# Mutating a minibinder against a glutaredoxin-like domain

The target is a glutaredoxin-like domain from Corynebacterium.

Target sequence: MRRVELMVRESCGSCARVAEQIAPVVAKHGASLSLVDVDKAADPELAMEYGDRLPVVVIDGEEFACWEVDNEDLAAELR

Starting minibinder sequence: SLEREKEETYQRFRARLVGLMPEMTRRQFVAATLALFKEEGIELQEIMASVMNRLLALYREVQRAVAAAQ

This is the structural model for those sequences.
């Protein structure tokens, strides 16, 4: 099962929209979706790594996309 | 048009980066791409997201090919 993480922050205006956009594609392909708040996570490196490019989609630990996500590209990756 | 600018920007950045991708970490790749946006004065987020995400897909393909050759 693929693990999709969306890196987010409370001040990120587009993060909720992107989460809603990708959720049905992730569910359709039997993958898991977790939202990870970079400011609340135990790992302080997440905010340093992703904080200037939110939201960021990470799939099985590999960065897939930032800012926007094309749902067709995401679906192809999750096949 | 906006779509033409996305495509042309992608092709210029790809031409500068693709030969370097095998040796770059993801952080180096991201930093180099952001530096190119700054160099060209590109600030429109729709262009930046489109170009970055296409380059990121190429970077993943290159890295997977490098790993497979080892």

All structures and outcomes here are computed predictions, plausible but never checked by measurement.

## Around target Glu49

The first mutant, R27K/Y59W, ranks about level with its parent, the starting design. Arg27, on binder helix 2, forms a salt bridge with target Glu49, whereas the shorter Lys27 only grazes target Glu45 and Glu49. On binder helix 3, neither Tyr59 nor Trp59 keeps a lasting contact with the target. The parent stays unchanged.

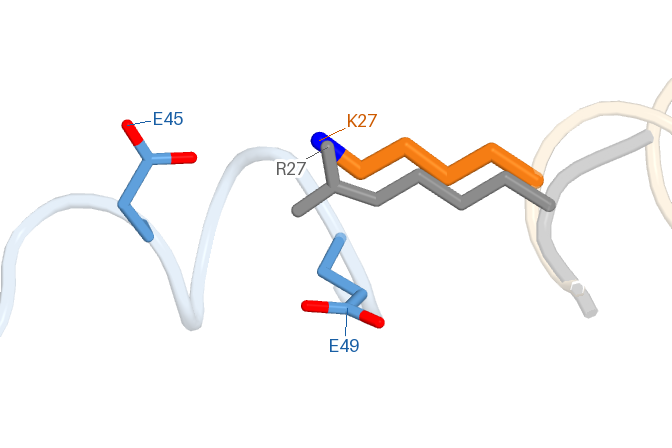
R27K beside target Glu45 and Glu49, with the old side chain gray, the new one orange and the target's residues blue. Here and below, any dashes link polar atoms that lie close in one sampled model; some don't hold up in repeat predictions, and the text doesn't count them.

## Binder helix 3 and the target's strand

L56Q/R60I ranks far lower. In the parent, Leu56 rests against target Glu63 and Ala65, while Arg60 lies against target Glu62 and Phe64 and hydrogen-bonds to the latter's backbone. The mutant cannot be placed reliably on the target. Isoleucine has no side-chain donor for that bond and glutamine makes a nonpolar contact polar, so either mutation could be responsible.

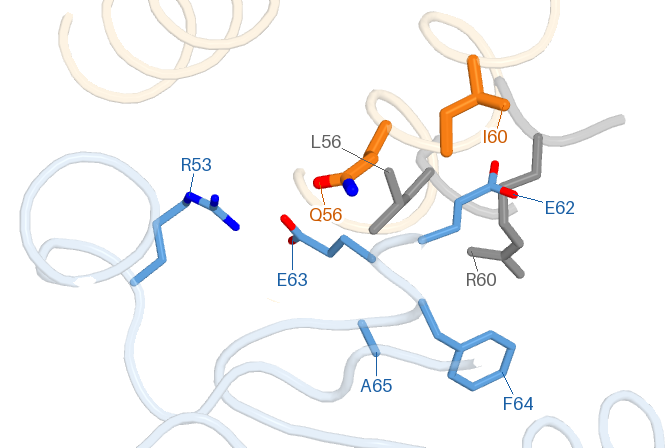
L56Q/R60I with target Arg53 and the strand from Glu62 to Ala65.

With M48F/R60K, predicted affinity decreases sharply, and no dependable binding mode emerges. Lysine keeps the charge of binder Arg60 but lacks its flat guanidinium group, with several hydrogen-bond donors. That may matter, although exchanging the binder's flexible Met48 for a rigid ring beside target Trp67 could also be costly.

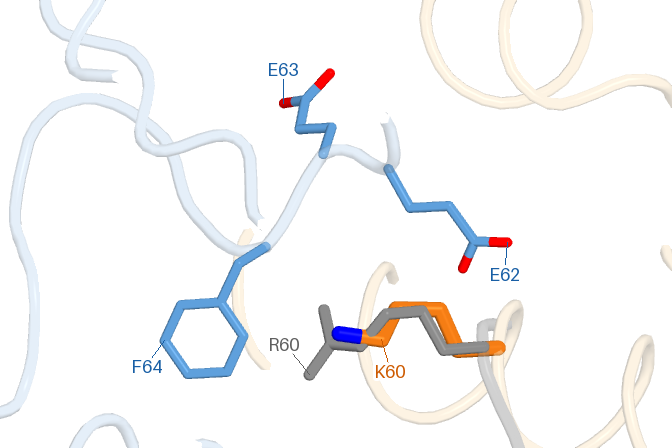
R60K with target Glu62, Glu63 and Phe64.

V30K/R60F is far inferior by the score, and its position on the target is uncertain. The parent's Val30, on helix 2, touches target Arg53, so a lysine there may meet a like charge. Binder Phe60, for its part, offers bulk but no side-chain hydrogen bond to the strand.

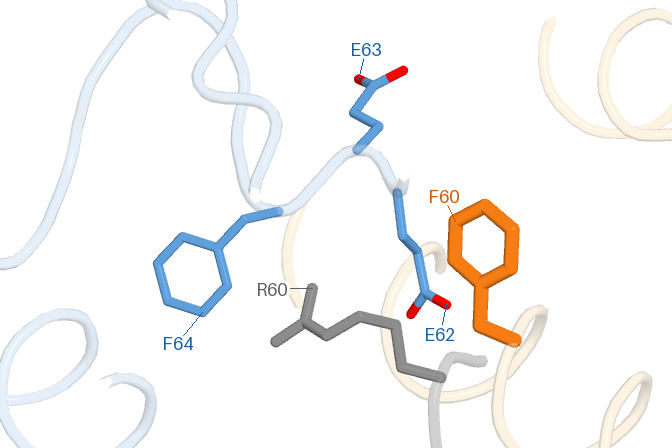
R60F with target Glu62, Glu63 and Phe64.

The mutant L56R/R64S ranks far below the parent, with no trustworthy model of the complex. Serine gives up the charge with which binder Arg64 pairs with target Glu62 and Glu77. Arginine at binder position 56 might seem suited to nearby target Glu63, but moving the positive charge there does not compensate.

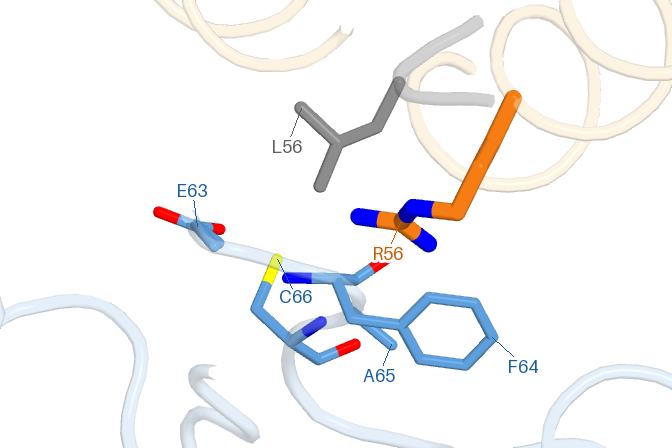
L56R with the target strand from Glu63 to Cys66.

M48I/A49K brings a large decrease in predicted affinity. Both binder positions still touch Trp67 in the target's loop, and Lys49 even adds a salt bridge to target Glu68, while binder Leu34 loses its contact with that tryptophan. These changes do not readily explain so large a drop, but they show that a new salt bridge is no guarantee of progress.

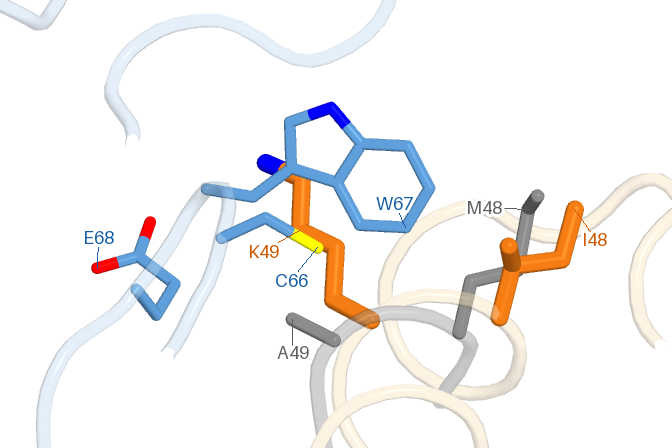
M48I/A49K with target Cys66, Trp67 and Glu68.

## Around target Glu62 and Glu63

R26N/I47T ranks higher than the starting design. Arg26, on binder helix 2, forms salt bridges with target Glu49 and Glu63 but also sits near the positive target Arg53. Asn26 instead nestles against target Glu62 and Glu63 and hydrogen-bonds to the Glu63 backbone. Binder position 47, on helix 3, has no persistent contact before or after.

The binder also shifts: its Val30 moves from target Arg53 to Glu63, its Leu34 and Leu44 meet target Arg53, and its Leu34 and Met48 leave target Trp67. Trading a charge repulsion for a backbone bond is a plausible reason for the gain, though the two mutations are not separated. Both carry forward in the new parent.

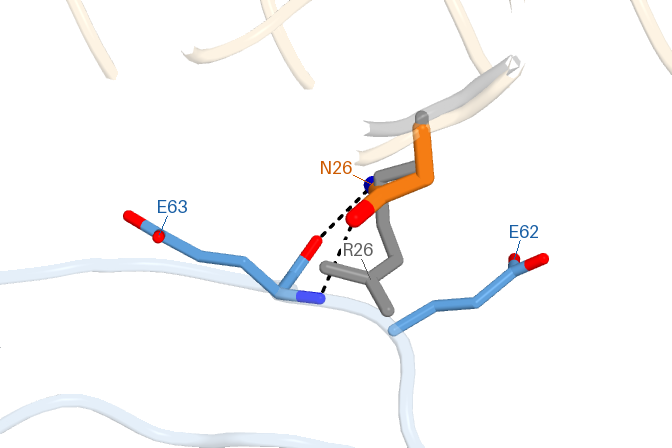
R26N with target Glu62 and Glu63, the old binder superimposed on the new pose.

By the score, E46V/L56W is far inferior to this parent, and it finds no well-defined placement. Binder Glu46 lies against target Trp67 in the parent, and Leu56 against target Glu63. Tryptophan may be too bulky beside the strand, and valine is a poorer helix former than glutamate.

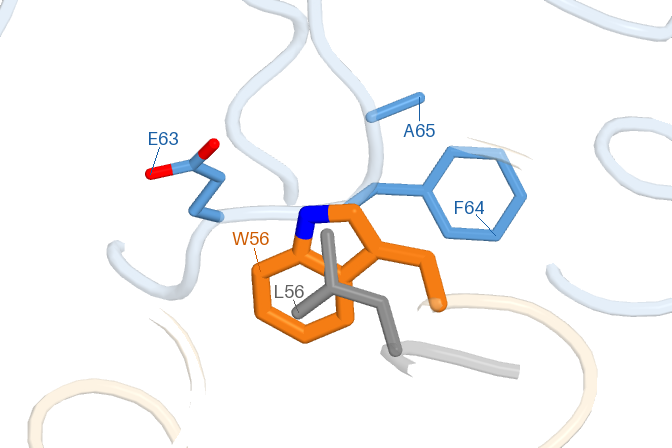
L56W with target Glu63, Phe64 and Ala65.

R27K/Y59W is next applied to the current parent, and predicted affinity increases. Binder Lys27 keeps the salt bridge that arginine makes with target Glu49. Binder Trp59 reaches target Glu62, where tyrosine has no stable contact, while binder Leu34 and Leu44 let go of target Arg53.

The same pair is neutral in the starting design, so its value depends on context, perhaps because the shifted binder brings the larger ring within reach. This mutant becomes the parent.

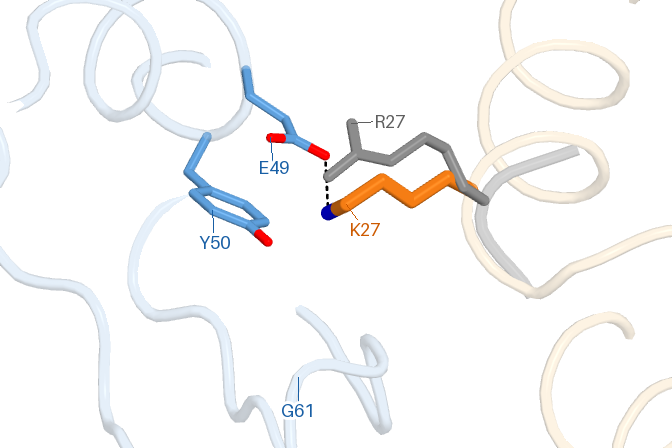
R27K with target Glu49, Tyr50 and Gly61.

N26I/K27P ranks much lower. Binder Ile26 still touches target Glu63 but loses the backbone bond, and Pro27 loses the salt bridge to target Glu49. Binder Val30, Glu46 and Met52 also part from target Glu63, Trp67 and Cys66, respectively. Proline may distort helix 2, compounding the loss of the polar links.

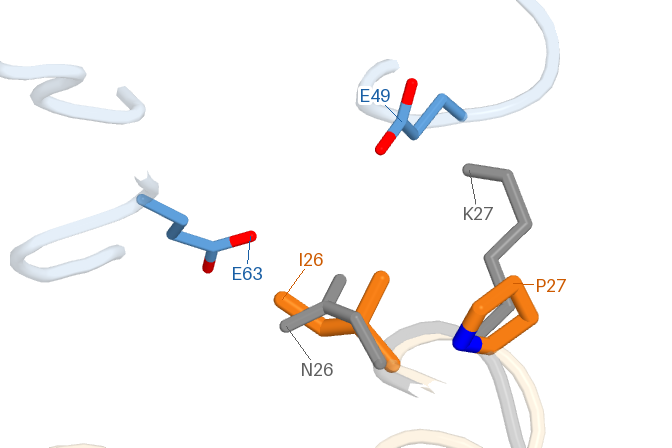
N26I/K27P with target Glu49 and Glu63, the old binder superimposed on the new pose.

For Q45N/L56N, predicted affinity decreases steeply. Binder position 45 only brushes target Trp67 with either side chain. Binder Asn56 meets target Phe64 where leucine meets Glu63, and binder Ala49 leaves target Glu68, while binder Leu34 and Leu44 regain target Arg53. A small polar amide may substitute poorly for leucine's nonpolar surface, though Q45N could contribute.

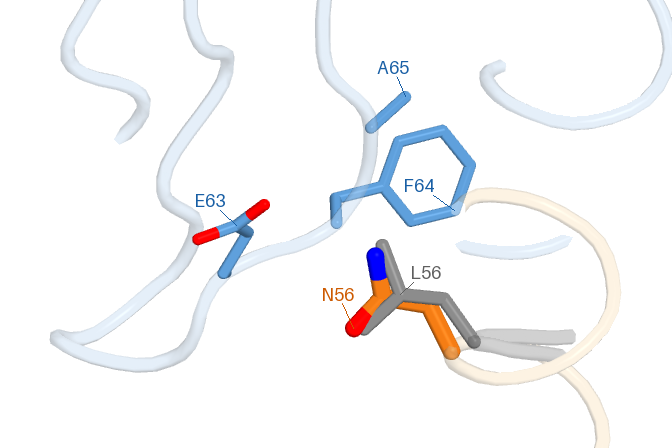
L56N with target Glu63, Phe64 and Ala65.

A49D/L56S falls far below the parent in rank, and its docking is unresolved. Binder Ala49 sits against target Trp67 and Glu68, so aspartate probably brings two negative charges together. Serine also removes most of the surface that binder Leu56 presents to target Glu63.

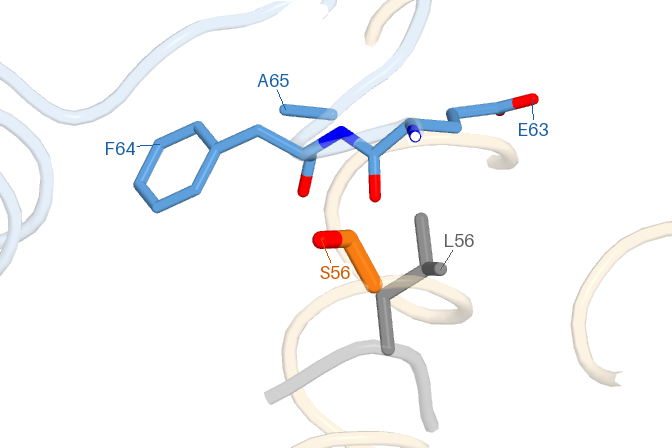
L56S with target Glu63, Phe64 and Ala65, the mutant superimposed on the parent's pose.

N26M/Q45H is greatly inferior by the score. Binder Met26 stays against target Glu62 and Glu63, but without asparagine's backbone bond, and binder His45 skims target Trp67 just as glutamine does. Binder Val30 loses target Glu63 as Leu34 gains target Arg53. Together with the Ile26 mutant, this suggests that filling the space at position 26 cannot replace the hydrogen bond.

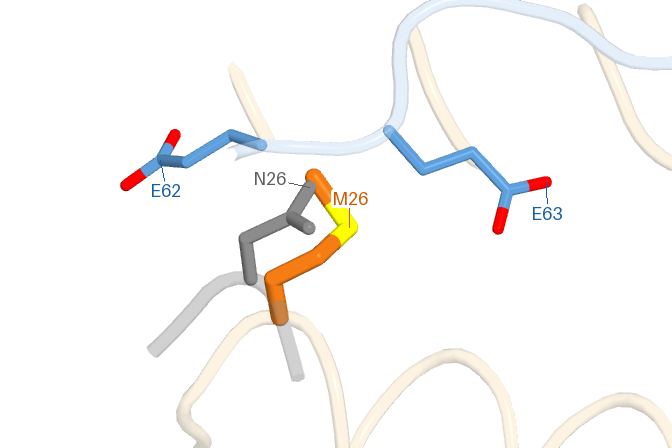
N26M with target Glu62 and Glu63.

## The target's Trp67 loop and adjoining strand

F29L/E46D leaves predicted affinity essentially unchanged. Binder position 29, on helix 2, has no sustained target contact in either form. Shortening binder Glu46 to aspartate removes both a contact with target Trp67 and a close approach to the like-charged target Glu68, effects that may cancel. Binder Leu34 picks up target Arg53, and the parent is retained.

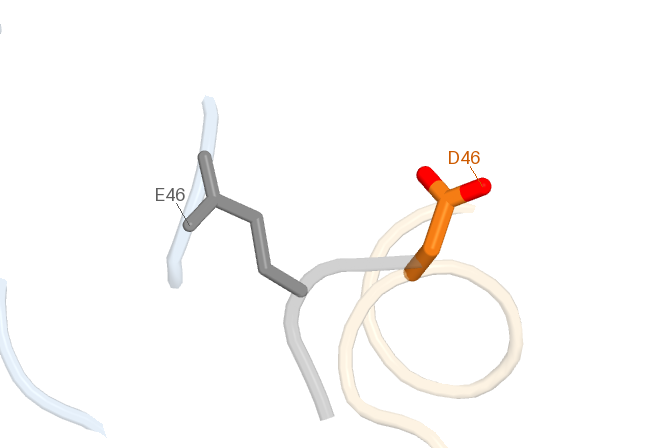
E46D, with the old binder superimposed on the new pose and no target residue near enough to draw.

E46Y/N53M ranks far lower and yields no reliable complex. In the parent, Asn53 on helix 3 touches target Ala65 and hydrogen-bonds to the backbone of target Cys66 and Glu68. Methionine cannot reproduce those bonds, a likely cost, although binder Tyr46 might also crowd target Trp67.

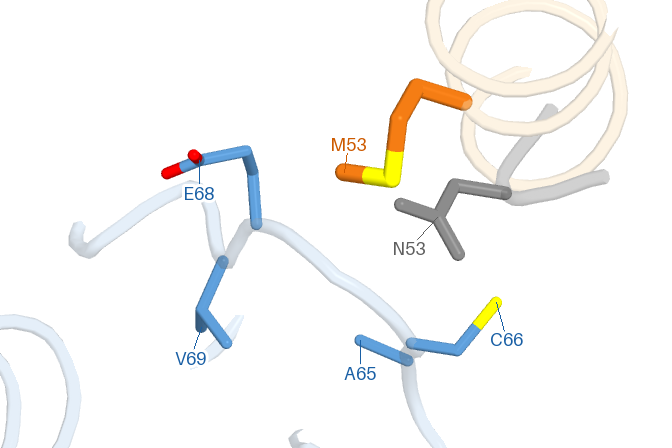
N53M with target Ala65, Cys66, Glu68 and Val69.

With N53S/R60I, predicted affinity decreases greatly, and the binder's placement is again unclear. Serine is polar but probably too short to make the bonds of binder Asn53. Isoleucine can supply neither binder Arg60's bond to the target Phe64 backbone nor the salt bridge it makes with target Glu77 in this parent.

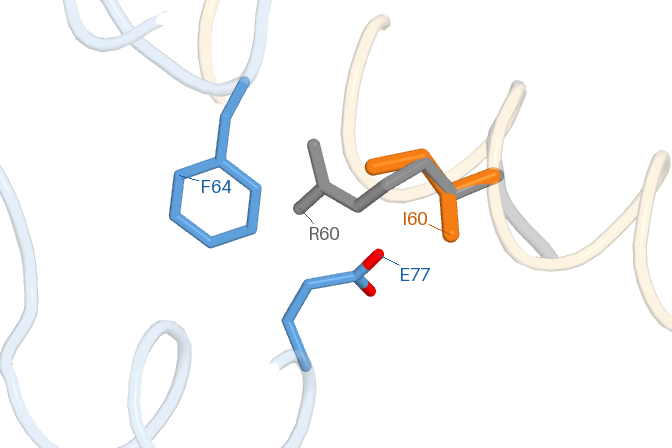
R60I with target Phe64 and Glu77, the mutant superimposed on the parent's pose.

## The middle of binder helix 2

F29L/A31R is superior to the parent by the score. Binder Ala31 has no regular partner, but the long Arg31 forms a salt bridge with target Glu49; position 29 still makes no lasting contact. Binder Gln45 now lies against target Trp67 and hydrogen-bonds to it, while binder Leu44 and Glu46 leave that ring. Glu46 also moves away from target Glu68, and binder Leu34 meets target Arg53.

Since F29L also appears in a neutral mutant, A31R is the likelier cause, though it is never tested alone. Both mutations are kept.

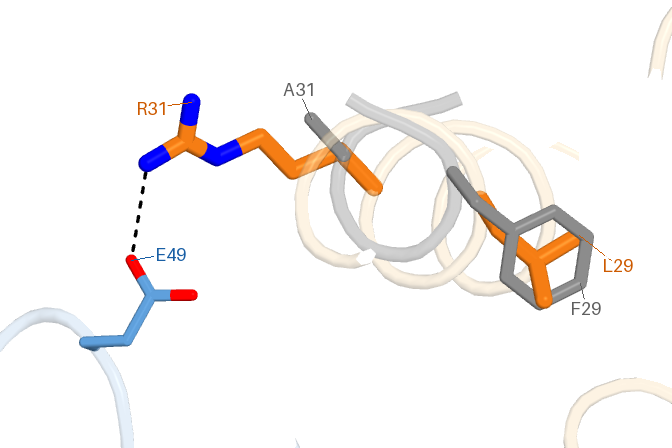
F29L/A31R with target Glu49.

## The whole interface

The best design is R26N/R27K/F29L/A31R/I47T/Y59W. It ranks far higher than the start, and its interface is predicted with confidence.

Final sequence: SLEREKEETYQRFRARLVGLMPEMTNKQLVRATLALFKEEGIELQETMASVMNRLLALWREVQRAVAAAQ

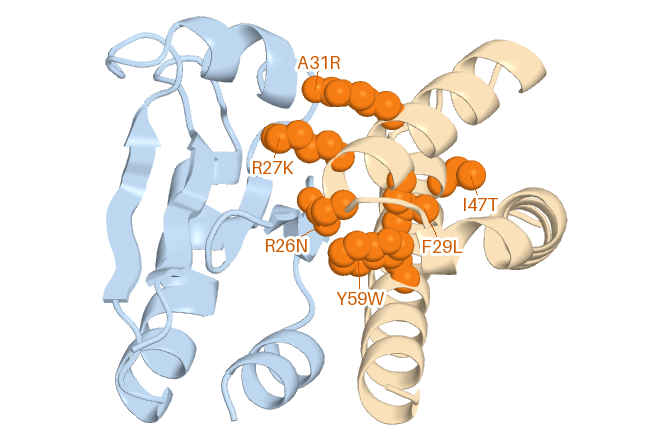
The final complex, with the target pale blue, the binder pale orange and the side chains that differ from the start as orange spheres.

The predictions favor a binder whose side chains hydrogen-bond to the target's backbone between Glu63 and Glu68. Binder Asn26 bonds to target Glu63, Arg60 to target Phe64, and Asn53 to target Cys66 and Glu68. Positive charge is favored where it reaches an acidic partner, as binder Arg31 does with target Glu49 and Arg60 with target Glu77.

Mostly nonpolar side chains surround these links. Binder Val30 and Trp59 cover target Glu63 and Glu62, Leu34 meets target Arg53, and Met52 meets target Cys66. Binder Met48 and a small Ala49 sit against target Trp67, joined by the hydrogen-bonding Gln45.

The predictions disfavor replacing binder Asn26, Asn53 or Arg60, placing a charge at position 49 or a proline at 27, and bringing positive charge close to target Arg53. They also favor keeping binder Leu56: although it is not among the final design's main contacts, every mutant with a polar, charged or bulkier replacement ranks far lower. Because all the mutations come in pairs, each preference for a single position remains an inference.